Designing a minibinder against a four-helix bundle protein from Gemmatimonadota

The site on this target, a four-helix bundle protein from Gemmatimonadota, poses a problem of mixed chemistry. Aromatic and aliphatic side chains lie among arginines and acidic residues on a mostly helical surface, so a binder has to cover nonpolar patches without leaving polar groups stranded. All structures and binding effects described here come from computed predictions, and none was measured.

Target sequence, possibly one domain of the protein: MGLRCLPMSSGLRDLRVWQEAVALAADVVRAVRPSIRRETKVVSDAIMTTALSVASHIADGFARPSAAEQRESYLAAKRALLRLESEMAVARQAELFPAGSFGDITARGGQVSRLLTGYLVYLDRQITERDGAGPSPTPSTPPNVTTRDSARVPA

Starting binder, 66 residues: MSKYEGMSLEELEKELEKYGPEEFAKILMEEYGLTLEDLIQMAKNVGNEERAEILEQILEEVEKQQ

In silico complex, binder last:
């Protein structure tokens, strides 16, 4: 293994949800770092650790070979993002940081959350496609698609 | 975006089941910020080369119409 870039690191850099999660974590670190002191250290460390873990779970999922394994990791990233939101809410209510410290972070967190949801729903569709493609495909017919329509078999 | 807001992942997946591939992709792009490039990369990442090729063709057609 020479000085060449590892294949995983170069592919990961192109993954938009990872890029946004890294930016979110960087925003969190920048917002929290000026106010780190003895009285805020526990909450500051928790918030920064959770922010880092959002990106870490995405990277872990990217390295996995199957949609189901990637799904598991992206769900963990989404849970970490929710935990981050909870920790920031605690910090706000306890007035641990200057007012408005997390304003831009809230918007970027929402963007990461939307991307993760899209990725998860897309992964689930791909899992369903693999399950449905197992036996020789029957010719897809418009009536079968129409039968799935809400008019005939509402779910 | 407001139509899907507040749904759990399970509820959202069930709601989107009724859409075919083209409308499904459009919803992901319009409501969740995905691009065709994201969809292509994700298909490749799980080894779904057939889906990636289809999406690549769609991307090429879209770019030619620009």
């Amino acid at each position: 293994m020479g000085l060449r870039c590892l294949p995983m690191s170069s592919g990961l850099r192109d993954l938009r949800v990872w890029q946004e999660a890294v930016a979110l974590a960087a925003d969190v670190v920048r917002a929290v770092r000026p106010s780190i002191r003895r009285e805020t250290k526990v909450v500051s460390d928790a918030i920064m650790t959770t922010a880092l873990s959002v990106a870490s779970h995405i990277a872990d999922g990217f390295a996995r070979p199957s949609a189901a394994e990637q799904r598991e990791s992206y769900l963990a990233a989404k849970r970490a993002l929710l935990r981050l939101e909870s920790e920031m809410a605690v910090a706000r209510q306890a007035e641990l940081f200057p007012a408005g410290s997390f304003g831009d972070i809230t918007a970027r967190g929402g963007q990461v959350s939307r991307l993760l949801t899209g990725y998860l729903v897309y992964l689930d569709r791909q899992i369903t496609e693999r399950d449905g493609a197992g036996p020789s495909p029957t010719p897809s017919t418009p009536p079968n698609v129409t039968t799935r329509d809400s008019a005939r078999v509402p779910a | 975006m407001s139509k899907y807001e507040g749904m759990s992942l399970e509820e959202l997946e069930k709601e989107l089941e009724k859409y075919g591939p083209e409308e499904f992709a459009k919803i992901l792009m319009e409501e969740y910020g995905l691009t065709l490039e994201d969809l292509i990369q994700m298909a490749k990442n799980v080894g779904n080369e057939e889906r990636a090729e289809i999406l690549e063709q769609i991307l090429e057609e879209v770019e030619k119409q620009q």

At the start, the binder's first two helices lay along target residues 114 to 125, while its third reached across to target Leu15, Arg16 and Phe62. Each round mutated the incumbent, meaning the best design so far, and was judged against it.

Round 1 changed asparagine 48 to valine, in the loop before the binder's fourth helix, and predicted binding was reduced. The asparagine had formed a hydrogen bond with target Gln126, which valine only grazed. A valine side chain cannot make such a bond, and new ones elsewhere apparently did not compensate. The starting design stayed.

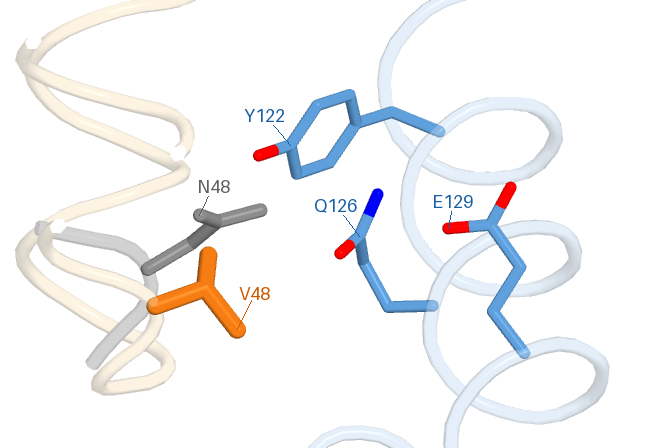
Asparagine 48 to valine near target Tyr122, Gln126 and Glu129, with the old side chain gray, the new one orange and target residues blue. Only one of the repeated predictions is pictured each time, with dashes for its possible hydrogen bonds; the text counts only contacts that most of the models share.

In round 2, leucine 34 to proline, in the loop after the second helix, gave a poorer predicted binder and was dropped. Leucine had rested against target Leu115, Gly118 and Tyr119, whereas proline lost Gly118. Glycine leaves a hollow on a helix surface, and the short, rigid proline probably covered it less well.

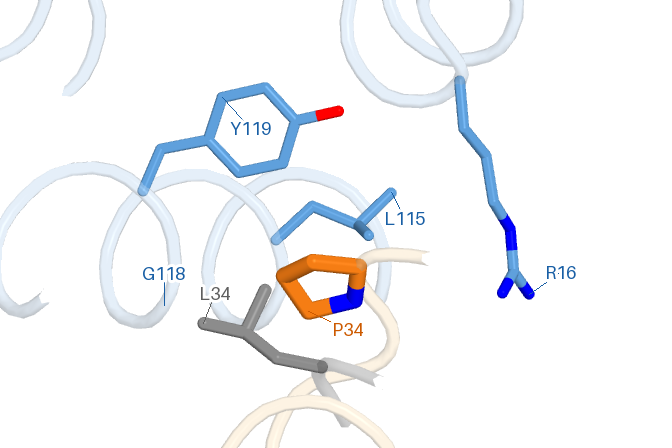
Leucine 34 to proline, with target Arg16, Leu115, Gly118 and Tyr119.

Round 3 combined phenylalanine 24 to aspartate, in the second helix, with glycine 33 to tryptophan in the following loop. The pair was far inferior by the score and was rejected. The phenylalanine had lain against target Val121, Tyr122 and Arg125, but aspartate offered only a salt bridge to Arg125. Tryptophan kept the backbone hydrogen bond to target Arg16 and added contact with Gln111 and Arg114. The binder shifted, and its first helix lost contact with target Leu120 and Val121. Removing the aromatic ring is a plausible cause, although neither mutation was tested alone.

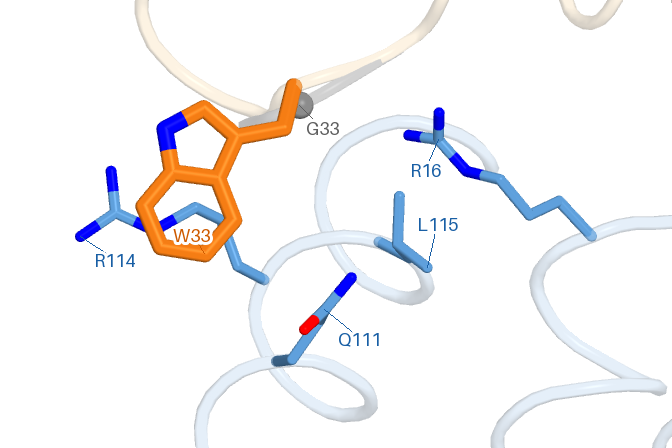
Glycine 33 to tryptophan, with target Arg16, Gln111, Arg114 and Leu115.

Round 4 paired glutamate 13 to arginine, in the first helix, with glutamine 41 to phenylalanine, in the third. Predicted binding improved, and this design became the incumbent. The glutamate had sat near the like charge of target Asp124, and arginine kept the contact without that repulsion. At position 41, phenylalanine gave up a hydrogen bond to the backbone of target Gly11 but extended the contact from Leu15 to Asp14 and Phe62. Either relief of the charge clash or fuller nonpolar coverage could account for the gain.

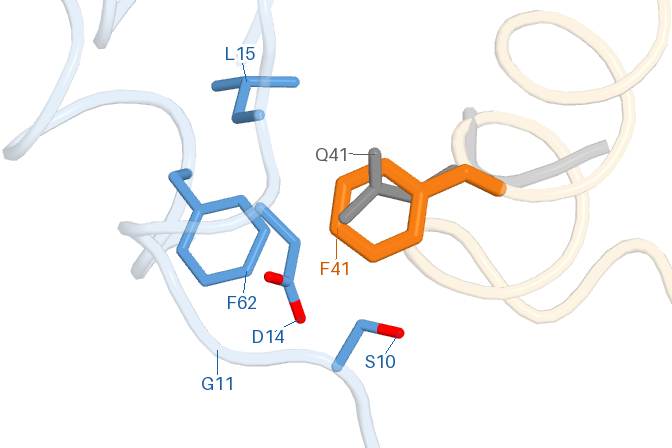
Glutamine 41 to phenylalanine, with target Ser10, Gly11, Asp14, Leu15 and Phe62.

Phenylalanine 41 to lysine and asparagine 45 to lysine, both in the third helix, were together predicted to be damaging in round 5 and were not kept. Lysine 41 only brushed target Gly11, Asp14 and Leu15 and no longer reached Phe62. Lysine 45 still lay against Phe62 but lost the asparagine's hydrogen bond to target Gln70. Flexible, charged side chains seem a poor match for this partly hydrophobic patch.

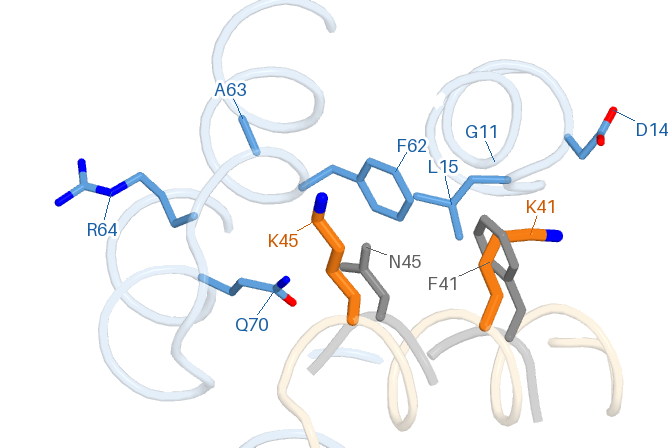
Phenylalanine 41 to lysine and asparagine 45 to lysine, with target residues including Leu15, Phe62 and Gln70.

Round 6 tried tyrosine 32 to leucine in the second helix, which was expected to hurt and was set aside. Tyrosine had spanned target Arg114, Thr117 and Gly118, while leucine reached only the latter two. A broad ring may cover this shallow stretch of helix better than an aliphatic side chain can.

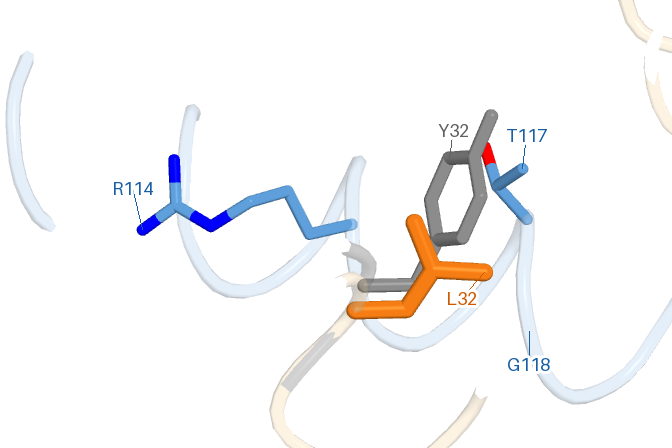
Tyrosine 32 to leucine, with target Arg114, Thr117 and Gly118.

Methionine 29 to phenylalanine, also in the second helix, proved superior by the score in round 7 and was carried forward. Neither residue made steady contact with the target. Nearby, binder Leu34 gained contact with target Leu115, and binder Leu28 lost it with target Val121. These small changes do not explain the result, though better packing within the binder is one possibility.

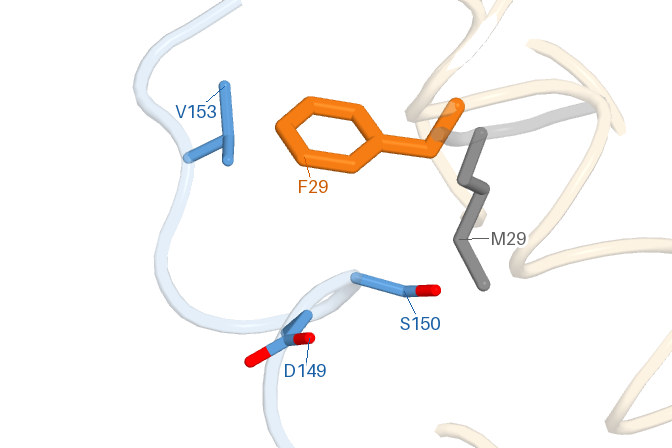
Methionine 29 to phenylalanine, with the old binder laid onto the new pose and target Asp149, Ser150 and Val153 drawn.

In round 8, phenylalanine 41 to tryptophan in the third helix made a much poorer predicted binder, so phenylalanine stayed. Tryptophan retained target Gly11, Leu15 and Phe62, lost Asp14, and reached Ser10, forming a hydrogen bond to its backbone. The large penalty despite that new bond suggests that the double ring was too bulky for this spot.

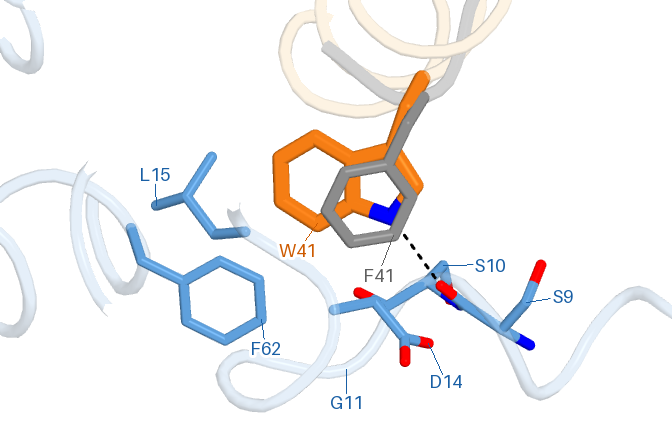
Phenylalanine 41 to tryptophan, with target Ser9, Ser10, Gly11, Asp14, Leu15 and Phe62.

Round 9 changed leucine 39 to phenylalanine in the same helix. Predicted binding was sharply reduced, and the mutation was discarded. Both side chains touched target Tyr122, but the backbone hydrogen bond to it disappeared, the binder moved, and binder Asn48 lost its bond to target Gln126. The larger ring probably could not fit without displacing its surroundings.

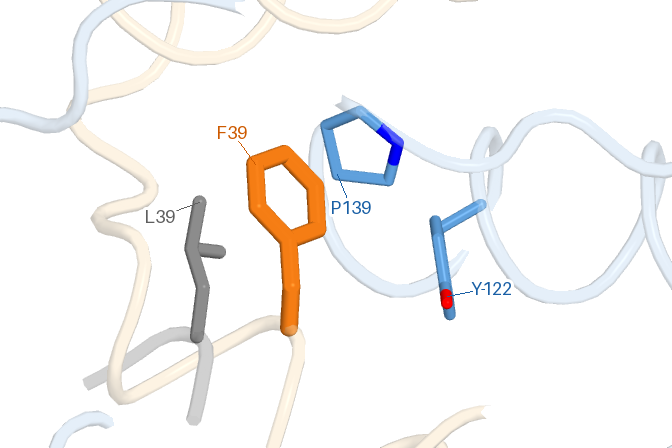
Leucine 39 to phenylalanine, with target Tyr122 and Pro139.

Glutamate 37 to lysine, in the third helix, left predicted binding essentially unchanged in round 10 and was not adopted. The glutamate had no steady target partner, and lysine touched only Ala155 at the end of the target chain. Although the pose shifted, charge at this peripheral position appeared to matter little.

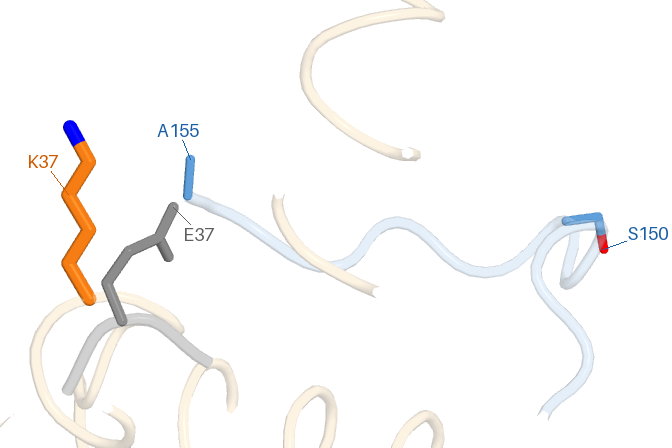
Glutamate 37 to lysine, with target Ser150 and Ala155.

In round 11, leucine 55 to lysine in the fourth helix was predicted to be severely damaging and was rejected. Leucine had only grazed target Tyr122, and lysine made no steady contact. Yet the binder shifted, and its third helix lost interactions with target Tyr122, Phe62 and Gln70. The leucine likely supports the binder's own core, where a charge would be costly to bury.

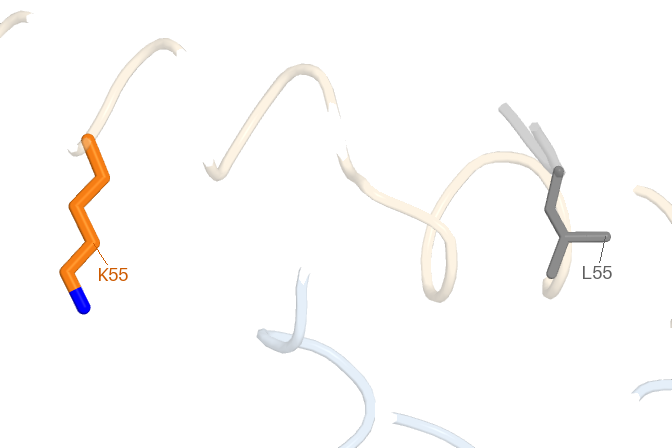
Leucine 55 to lysine, with the old binder laid onto the new pose and no target residue close enough to draw.

Round 12 joined phenylalanine 41 to leucine, in the third helix, with arginine 51 to aspartate, in the fourth. The result was a better predicted binder and the new incumbent. Leucine no longer touched target Gly11 but still covered Asp14, Leu15 and Phe62. The arginine had rested on target Tyr122 and formed a salt bridge with Glu129, but also lay near the like charge of Arg125. Aspartate exchanged all this for a hydrogen bond to Tyr122, while binder Leu39 lost its own bond to that residue. Removing the repulsion may have helped, but the credit cannot be divided between the mutations.

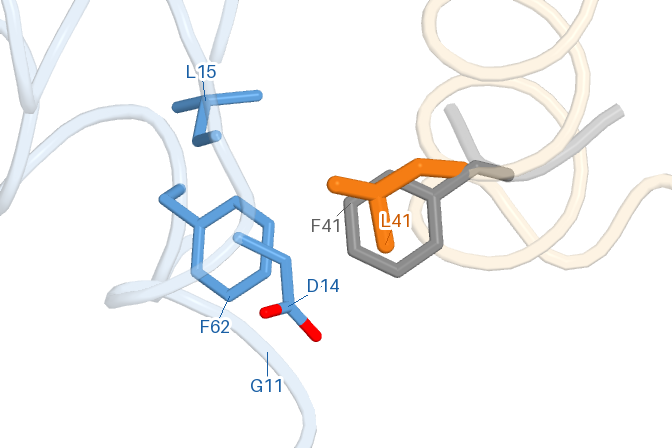
Phenylalanine 41 to leucine, with target Gly11, Asp14, Leu15 and Phe62.

Phenylalanine 24 to glutamate and leucine 28 to glutamine, both in the second helix, greatly reduced predicted binding in round 13 and were dropped. Glutamate formed a salt bridge with target Arg125 but left Val121 and Tyr122. Glutamine also left Val121, instead forming a hydrogen bond to the backbone of target Gly118. As in round 3, new polar contacts seemed unable to replace hydrophobic cover, though again the mutations came as a pair.

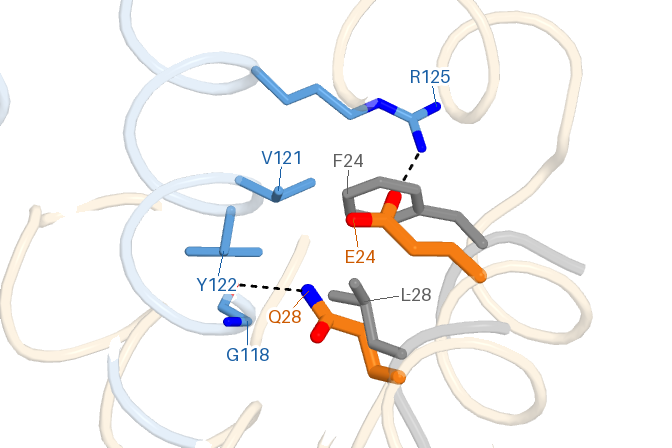
Phenylalanine 24 to glutamate and leucine 28 to glutamine, with target Gly118, Val121, Tyr122 and Arg125.

Round 14 made glutamate 30 to aspartate in the second helix, which was predicted to be tolerated without clear gain, so the incumbent remained. Both residues only skimmed target Arg114. Shortening the side chain preserved its charge and apparently cost nothing at this edge of the interface.

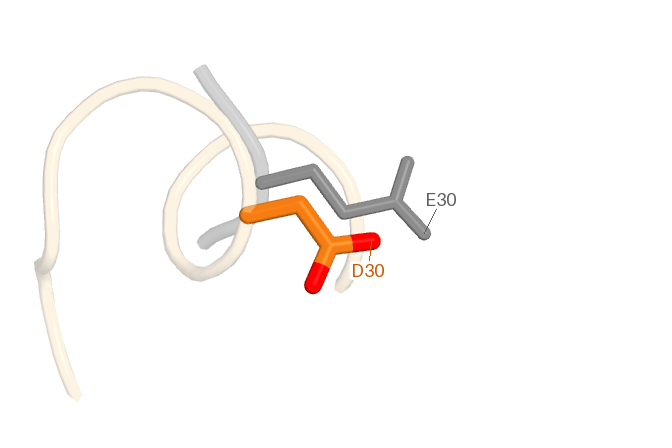
Glutamate 30 to aspartate, with no target residue close enough to draw.

In round 15, tyrosine 32 to methionine, in the second helix, came with aspartate 51 to arginine, in the fourth. The combination was inferior by the score and was not retained. Methionine kept target Thr117 and Gly118 and added Val121. Arginine regained the salt bridge to target Glu129 and touched Thr138, but gave up the hydrogen bond to Tyr122. The pose shifted, and bonds to target Arg114 and Gln126 were lost. The outcome fits a preference for tyrosine at 32, aspartate at 51, or both.

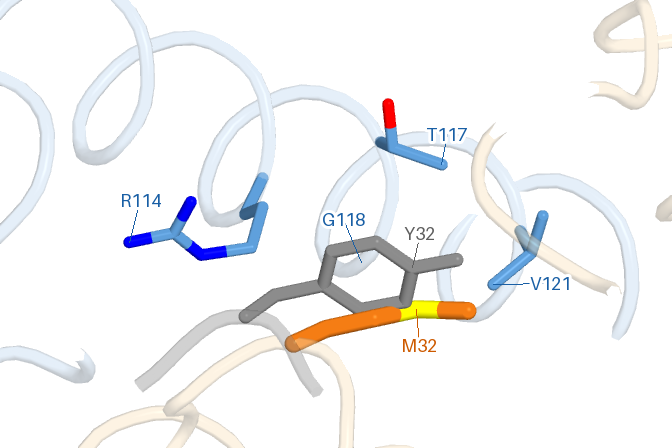
Tyrosine 32 to methionine, with the old binder laid onto the new pose and target Arg114, Thr117, Gly118 and Val121 drawn.

Glutamate 30 to valine, in the second helix, and glutamate 50 to phenylalanine, in the fourth, were jointly expected to hurt in round 16 and were discarded. Position 30 still only skimmed target Arg114, and position 50 had no steady partner before or after. The contacts offer no explanation, although exposing hydrophobic side chains in place of charged ones is generally unfavorable.

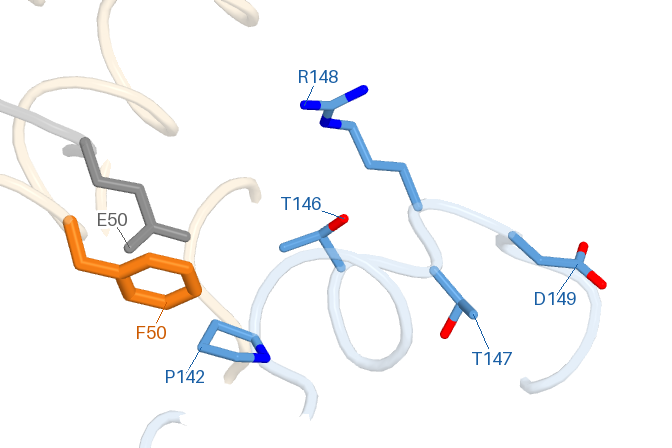
Glutamate 50 to phenylalanine, with target Pro142, Thr146, Thr147, Arg148 and Asp149.

Round 17 introduced leucine 39 to valine and methionine 42 to isoleucine in the third helix, giving a poorer predicted binder that was not kept. Valine still touched target Tyr122. Isoleucine kept target Tyr119 and Tyr122 but lost the methionine's contact with Leu123. Shorter reach may have mattered, as may the lower helix propensity of these beta-branched residues.

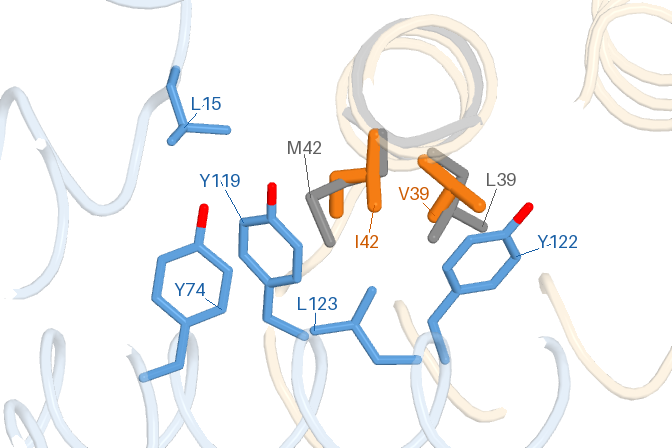
Methionine 42 to isoleucine and leucine 39 to valine, with target Leu15, Tyr74, Tyr119, Tyr122 and Leu123.

In round 18, leucine 34 to phenylalanine, in the loop after the second helix, was combined with glutamate 50 to tryptophan, in the fourth. Together they were predicted to be highly damaging and were rejected. Phenylalanine added target Leu115 to the contacts with Gly118 and Tyr119, while position 50 still had no steady partner. However, binder Leu28 lost target Val121, and binder Leu39 lost target Tyr122. Crowding at 34 or an exposed ring at 50 could be responsible.

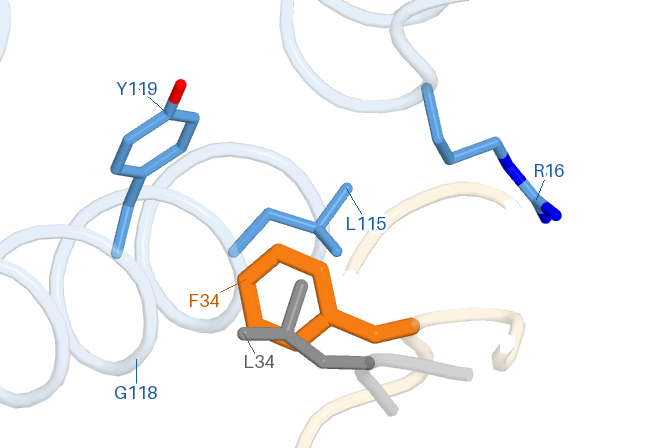
Leucine 34 to phenylalanine, with target Arg16, Leu115, Gly118 and Tyr119.

The best design overall came from round 12, carrying Arg13, Phe29, Leu41 and Asp51 in place of the starting residues. It was a far better predicted binder than the start, and its interface was modelled with confidence.

Final binder: MSKYEGMSLEELRKELEKYGPEEFAKILFEEYGLTLEDLILMAKNVGNEEDAEILEQILEEVEKQQ

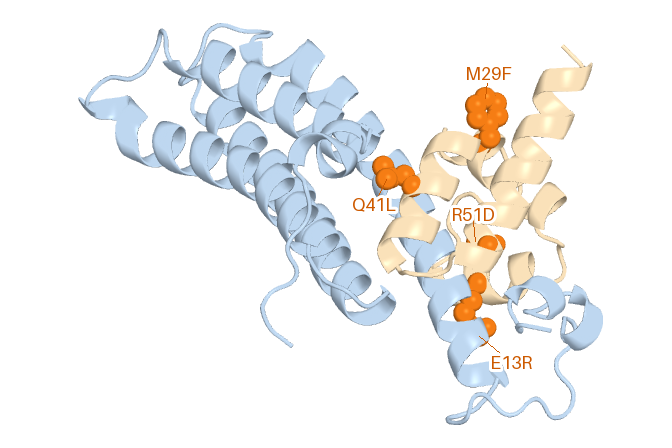
The whole final complex, with the target pale blue, the binder pale orange and side chains that differ from the start as orange spheres.

For this target, the predictions favor close hydrophobic coverage of the helix running from Thr117 to Arg125. On the binder, that means an aromatic ring at 24 over target Val121 and Tyr122, tyrosine at 32 over target Thr117 and Gly118, leucines at 28, 34 and 39, and a long methionine at 42 reaching target Leu123. The patch at target Leu15 and Phe62 appears to suit leucine or phenylalanine at binder position 41. Behind the interface, phenylalanine at 29 and leucine at 55 were favored.

Around the rim, the predictions favor binder Asn48 bonding to target Gln126, and the best design retained Asn45 against target Phe62 and the salt bridge from Asp38 to target Arg16. Binder Arg13 and Asp51 avoid like charges at target Asp124 and Arg125, although each was only tested alongside another mutation. The predictions argue against charges at binder positions 24, 41 and 55, oversized rings at 39 and 41, and proline at 34. On weaker evidence from paired mutations, they also disfavor aromatic side chains at 50.